Client: The target is a WXG100 family type VII secretion target from Clostridiaceae.

Target sequence: MSSRSEIRFNFRTAIKQAERLETSASQLKKLANTSLENSLDTLSGSWKGENASAYIKKGVILQKDIAATSEELNRVAADIRRIAKRIYDAEMEALRIASKRDY

Starting minibinder: MSDSDSDSDSDSEASRARRSLVLFIVYFAEEAEKHGDITSDALRALIELVDELLSDSDLTPEERDLLSEARDILYGLYERAR

In silico complex, binder last:
Amino acid sequence: MSSRSEIRFNFRTAIKQAERLETSASQLKKLANTSLENSLDTLSGSWKGENASAYIKKGVILQKDIAATSEELNRVAADIRRIAKRIYDAEMEALRIASKRDY
Amino acid sequence: MSDSDSDSDSDSEASRARRSLVLFIVYFAEEAEKHGDITSDALRALIELVDELLSDSDLTPEERDLLSEARDILYGLYERAR
Repeated sequence: MSSRSEIRFNFRTAIKQAERLETSASQLKKLANTSLENSLDTLSGSWKGENASAYIKKGVILQKDIAATSEELNRVAADIRRIAKRIYDAEMEALRIASKRDY
Repeated sequence: MSDSDSDSDSDSEASRARRSLVLFIVYFAEEAEKHGDITSDALRALIELVDELLSDSDLTPEERDLLSEARDILYGLYERAR
């Protein structure tokens, strides 16, 4: 049974999920493109040698991986929003049609 | 009709990204304790990164404990090098 209140609750719940992913994506983006990048820049300017070079190389790879994960979370959030809107619109139309038949 | 949906896979990827960063820092702290050839600027940079991760990330209790231990090591070395 899909009442108007249930349809709204399900939509809002899906939007909250998308928002959680977007928040996580924003946090990961900051970690990669601000925090980790700044730390690696400081390390490359202040710590020299093969140990430093090996560590920084791993850090750059990690930075790229974290940034890619952030972009994927945003993509999934956008998909959730698109699907949630499609379901919401379909269910509200079905409810509208059913109420007209009751006349 | 089914749409492609991988929400649970995305949460795992985010968790793995955070864990990889945590382990990256823990490895540094362990190696820094062994070698002593690391400048105070390098130690400060990693302490700042730990602090950012602790304040803005969704970490497990285990990951928070590991970072806190790594931070203590890094800060002790930083104070001696400063």

Consultant: All the structures and binding effects we discuss are computed predictions, not measurements.

Client: I need a binder at least as good as the template, our running best. Is the first trial, D37N with A42E, predicted to clear that bar?

Consultant: No, it falls far short, with no reliable bound model. The binder's loop residue D37 grazes target W47, and its A42, in helix 2, lies near target L43, S46 and W47. A longer, charged glutamate may suit that partly hydrophobic spot poorly, but either swap could be responsible.

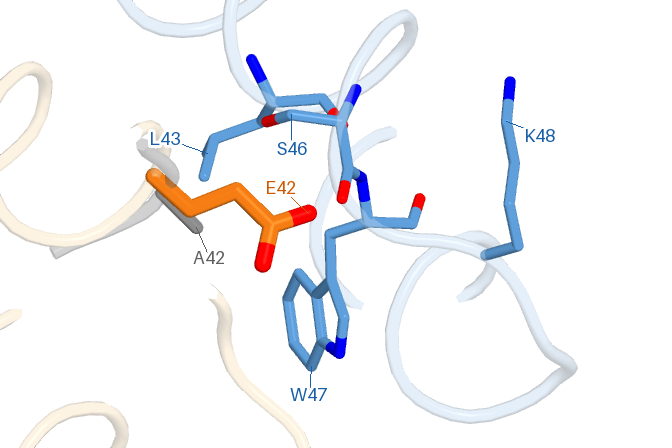
A42E laid onto the earlier design's pose near target L43, S46 and W47, with the old side chain gray, the new one orange and target residues blue. Throughout, dashed lines are the polar contacts of just the one model drawn; the text counts only contacts that most of the models share.

Client: Does A45L strengthen predicted binding?

Consultant: No, it gets much weaker, and the model cannot place the binder with confidence. In the template, A45 of helix 2 nestles against target S39 and T42, with a backbone hydrogen bond to S39. Such a close approach probably leaves no room for leucine.

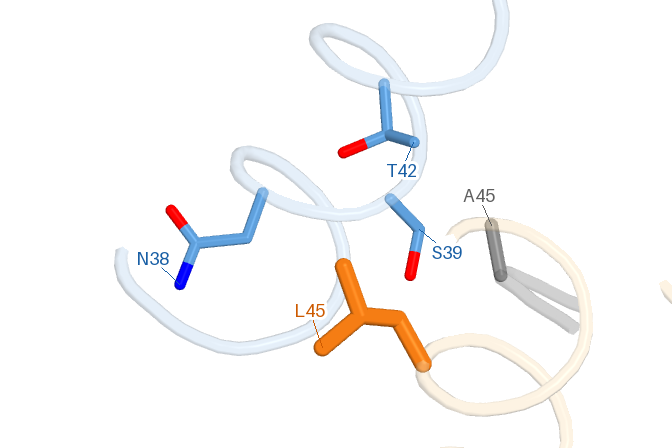
A45L beside target N38, S39 and T42.

Client: Would a D37W variant be expected to lose grip?

Consultant: Yes, its predicted grip loosens greatly, leaving no dependable pose. The small, acidic D37 only brushes target W47. A bulky tryptophan may crowd that region or distort the binder's loop.

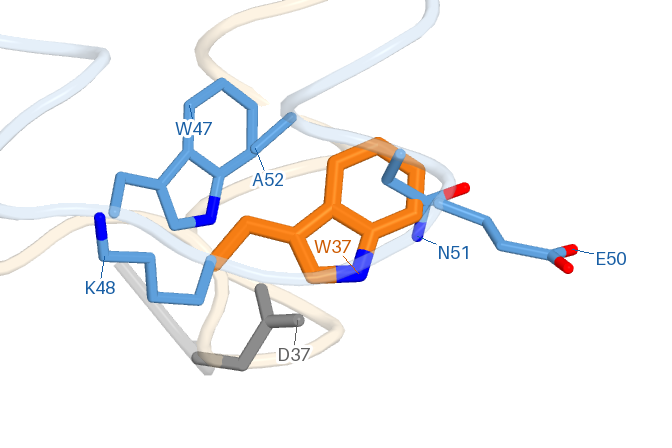
D37W laid onto the earlier design's pose near target W47, K48 and N51.

Client: Is Y27D with E52D predicted to be at least as good as the template?

Consultant: Yes, it surpasses it and becomes the new template. In helix 1, Y27 rests against target Y55, while its replacement, D27, forms a salt bridge with target K58. In helix 2, the shorter D52 gives up a salt bridge to target K30 but hydrogen-bonds to target S35. Either new polar pairing could account for the gain.

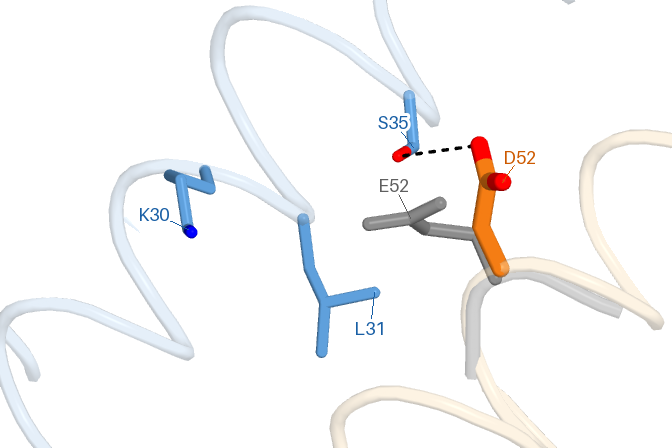
E52D beside target K30, L31 and S35.

Client: Do L46R and D52F strengthen binding in the model?

Consultant: No, it gets much weaker. In helix 2, R46 exchanges leucine's hydrophobic contact with target L43 for hydrogen bonds to target S39 and Y55. F52 leans on target L31 and S35 but cannot keep the hydrogen bond. Binder A17 and R18 also lose contacts. Burying a charge may be costly, though neither swap is isolated.

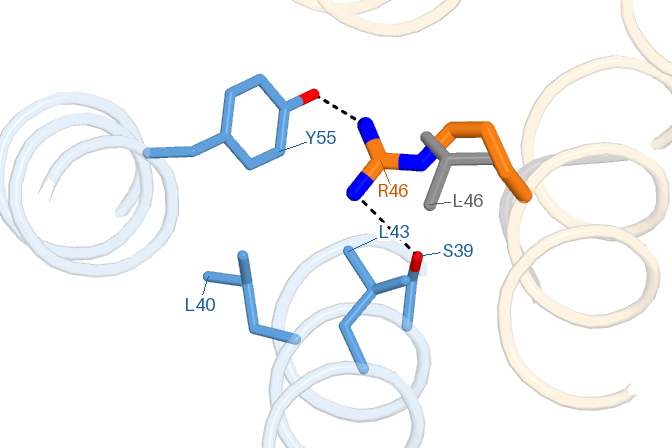
L46R among target S39, L40, L43 and Y55.

Client: Would A45F with L49F loosen the predicted grip?

Consultant: Yes, severely, and no convincing complex emerges. The template's L49, a helical turn beyond A45, fits against target S35, L36 and S39. Two aromatic rings probably overfill this stretch, although enlarging position 45 may be enough alone.

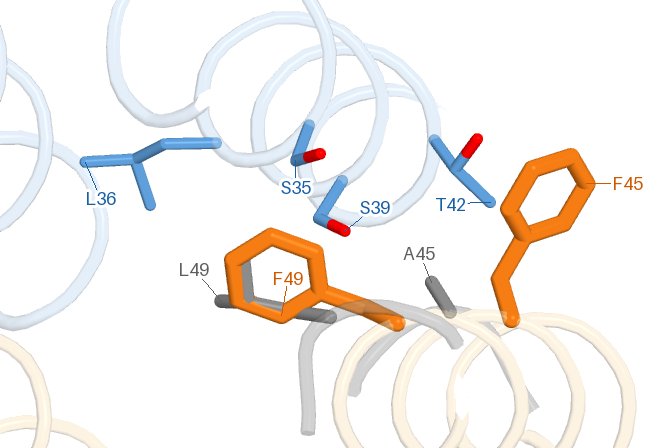
A45F and L49F beside target S35, L36, S39 and T42.

Client: Is L49V expected to match the template?

Consultant: No, it falls far short. Valine keeps target S35 but no longer reaches L36 or S39. Binder A42 picks up target L43, yet other contacts vanish, including the salt bridge from binder D27 to target K58. Leucine's reach seems to help seat the whole binder.

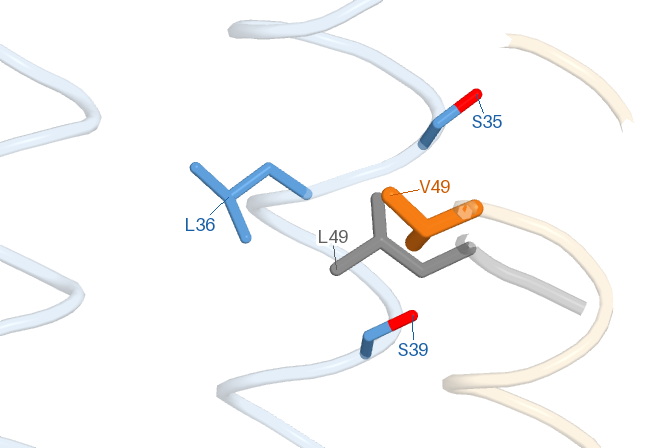
L49V beside target S35, L36 and S39.

Client: Does A45M improve predicted binding?

Consultant: No, it weakens sharply, and the binder's placement becomes uncertain. Even flexible methionine apparently cannot fit where alanine meets target S39 and T42. Together with A45L, this points to a size limit.

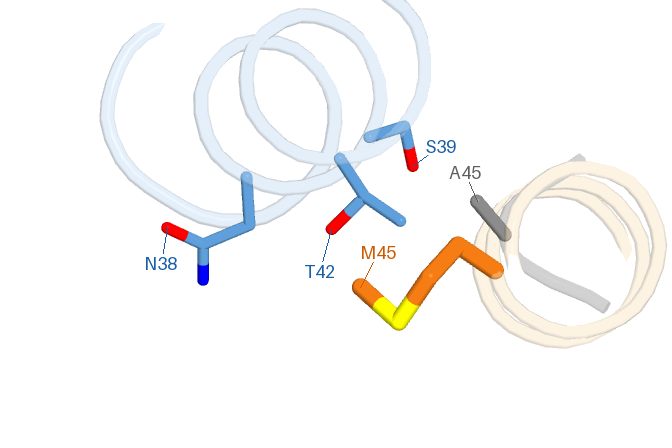
A45M beside target N38, S39 and T42.

Client: Would F24L with F28V cost the binder grip in the model?

Consultant: Yes, a great deal, with no trustworthy pose left. In helix 1, F24 lies among target L36, L40, Y55, K58, G59 and L62, while F28 meets target L43, W47 and Y55. Smaller side chains may leave this largely hydrophobic surface underfilled, but the pair cannot tell us which ring matters.

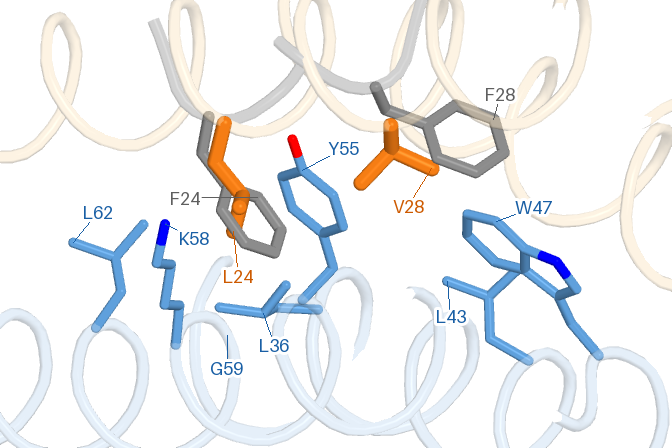
F24L and F28V among target L36, L43, W47, Y55 and L62.

Client: Is L21S with A45Q predicted to clear the bar?

Consultant: No, it misses by far and yields no credible bound structure. The binder's L21, in helix 1, sits against target L31, L36 and I66, a greasy patch that small, polar serine would cover poorly. But glutamine also enlarges position 45, so the blame stays open.

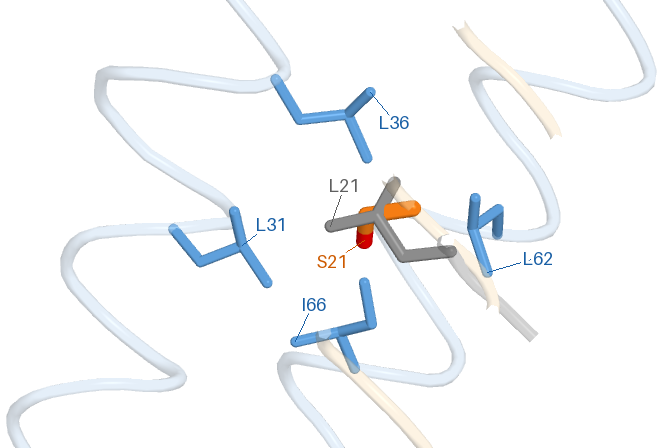
L21S beside target L31, L36, L62 and I66.

Client: Does F28G strengthen predicted binding?

Consultant: Yes, it does, and this becomes the template. Glycine gives up the ring's contacts with target L43 and W47 and only skims Y55. However, binder H35 now meets target N51, and binder D37 hydrogen-bonds to target W47, while binder R18 loses its bond to target S24. Removing the ring may let the end of helix 1 and the loop settle closer. It also casts suspicion on F24L in the earlier pair.

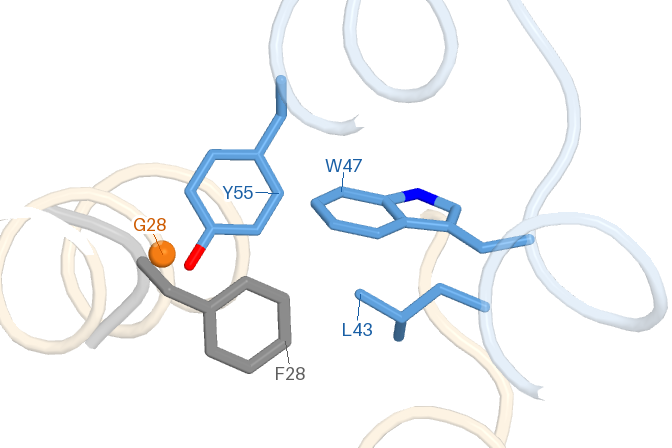
F28G beside target L43, W47 and Y55.

Client: Would an S10P variant be expected to lose grip?

Consultant: No, its predicted grip stays about the same, so we keep the template. S10, early in helix 1, touches the target's L21, and proline adds target V76. That extra hydrophobic contact brings no evident benefit.

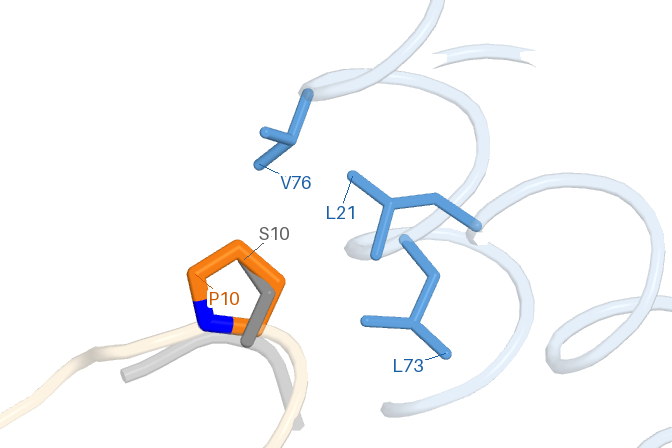
S10P beside target L21, L73 and V76.

Client: Does D11L measure up to the template in the predictions?

Consultant: Yes, it roughly matches it, without replacing it. Position 11 in helix 1 trades a salt bridge with target R20 for hydrophobic contact with the target's L21, and binder R18 regains its bond to target S24. The changes may simply offset each other.

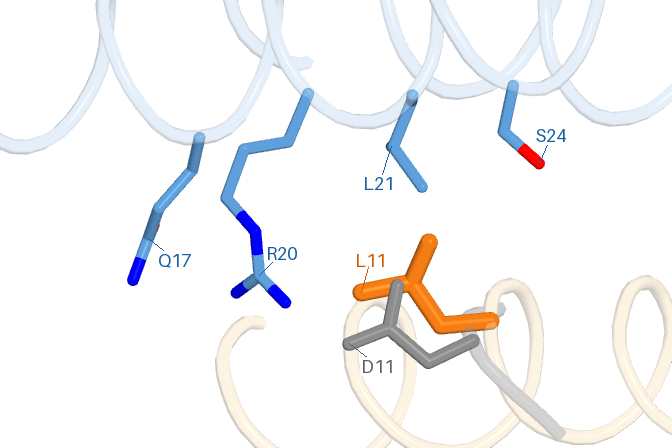
D11L beside target R20, L21 and S24.

Client: Do D37E and I38P strengthen modelled binding?

Consultant: No, it stays about the same, and the template stands. In the loop, E37 loses aspartate's hydrogen bond to target W47, while P38 touches that ring as isoleucine does. Binder E31 and A32 also gain contact with it, and binder G28 makes a backbone hydrogen bond to target Y55, perhaps compensating.

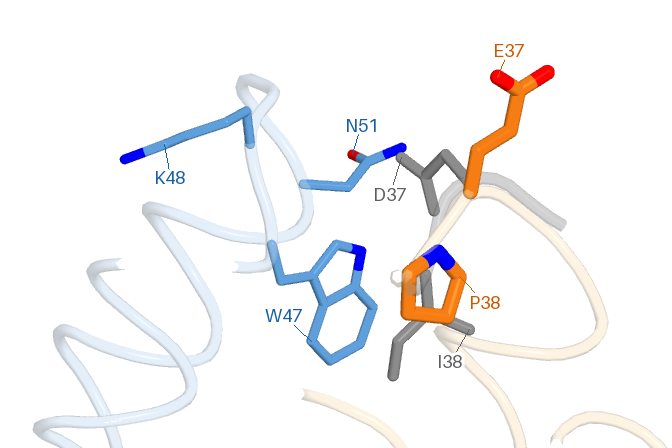
D37E and I38P beside target W47, K48 and N51.

Client: Would D11L with D41E loosen the predicted grip?

Consultant: No, it is about unchanged, so neither is kept. L11 again exchanges target R20 for target L21. In helix 2, the longer E41 rests on target T42 and S46, which aspartate scarcely reaches, and binder A42 meets target W47. These additions offer no clear advantage over D11L alone.

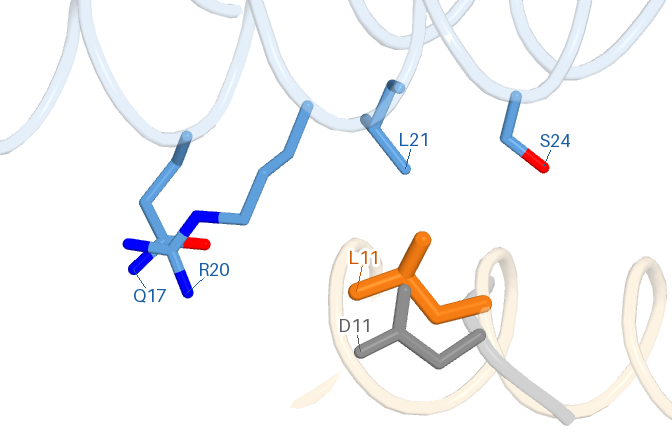
D11L beside target Q17, R20, L21 and S24.

Client: Is E31D predicted to be at least as good?

Consultant: Yes, it is about level, and the template stays. E31 in helix 1 grazes target W47 and N51, whereas the shorter aspartate grazes target Y55. Nearby hydrogen bonds reshuffle, with binder D37 replacing H35 as the partner of target N51. This polar network seems adaptable.

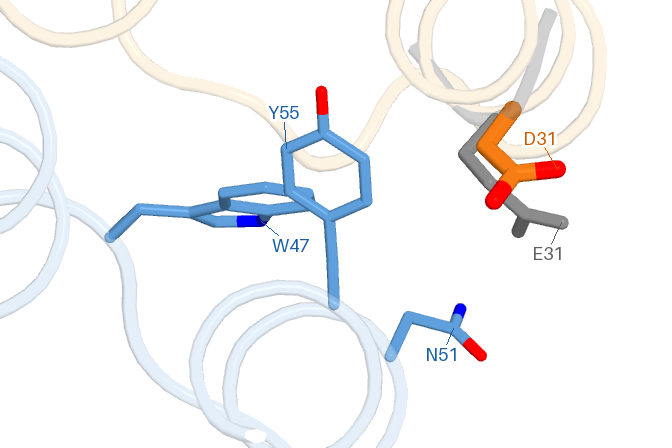
E31D near target W47, N51 and Y55.

Client: Do L46V and I73L strengthen predicted binding?

Consultant: No, it gets weaker. V46 still touches target L43, and position 73, in helix 3, makes no lasting target contact either way. The salt bridges from binder D11 and D27 to target R20 and K58 disappear. The binder may shift subtly, but the contacts at the swapped positions do not explain the decline.

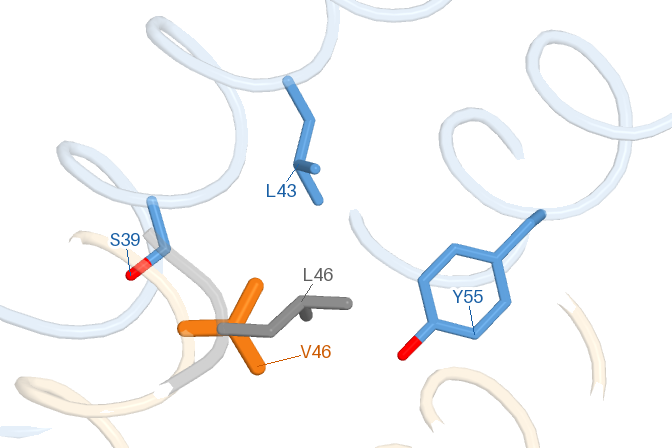
L46V beside target S39, L43 and Y55.

Client: Would D9T with E13L be expected to lose grip?

Consultant: No, the predicted grip holds about steady, and the template remains. In helix 1, position 9 stays clear of the target. E13 lies near the like-charged target E72, and leucine removes that pairing and touches target L73. This looks favorable, and the contacts do not say why no gain follows.

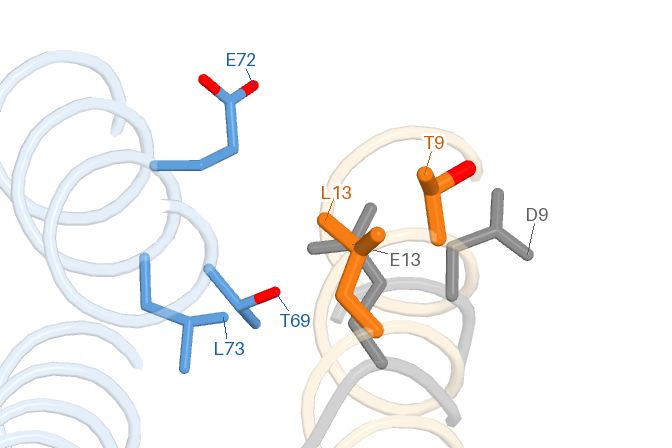
E13L and D9T with target T69, E72 and L73.

Client: Is I38P alone predicted to clear the bar?

Consultant: Yes, it about matches the template, though it is not adopted. Proline keeps contact with target W47, and binder G28, E31 and A32 gain the same contacts as with D37E present, so those trace to the proline. Binder D37 loses its hydrogen bond to W47, which may cancel the benefit.

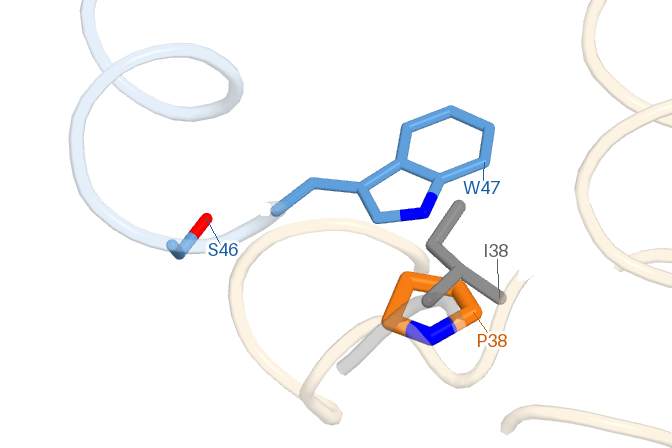
I38P beside target S46 and W47.

Client: Which design is best overall?

Consultant: The one carrying Y27D, E52D and F28G. Its predicted binding is far better than the start's, and its interface is modelled with confidence.

Final sequence: MSDSDSDSDSDSEASRARRSLVLFIVDGAEEAEKHGDITSDALRALIELVDDLLSDSDLTPEERDLLSEARDILYGLYERAR

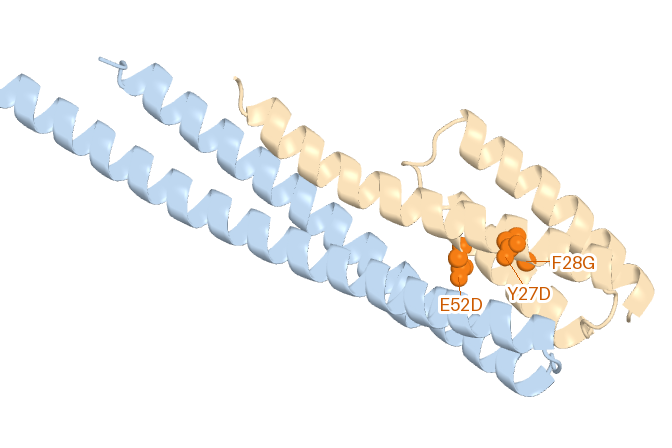
The whole final complex, with the target pale blue, the binder pale orange and side chains that differ from the start as orange spheres.

Client: What does this target want from a binder?

Consultant: The predictions favor a hydrophobic center built from two binder helices. Helix 1 sets L21 against target L31, L36, L62 and I66, and F24 beside target L40, Y55 and L62. Helix 2 sets L46 against target L43, and L49 against target L36 and S39. The case for leucine is clearest at 49, since the other three change only in paired swaps.

They also favor small residues at two binder positions: alanine at 45, facing target S39 and T42, and glycine rather than phenylalanine at 28. Around the center, aspartates at 27 and 52, introduced together, pair with target K58 and S35, while the binder's loop meets target W47. Binder positions 9, 10, 11, 13, 31, 38 and 41 tolerate the swaps tried, without clear gain.

The changes to avoid, on these predictions, are enlarging A45, shortening L49 and putting tryptophan at 37. Less certainly, they also argue against shrinking L21, F24 or L46, or placing a charge at 42 or 46.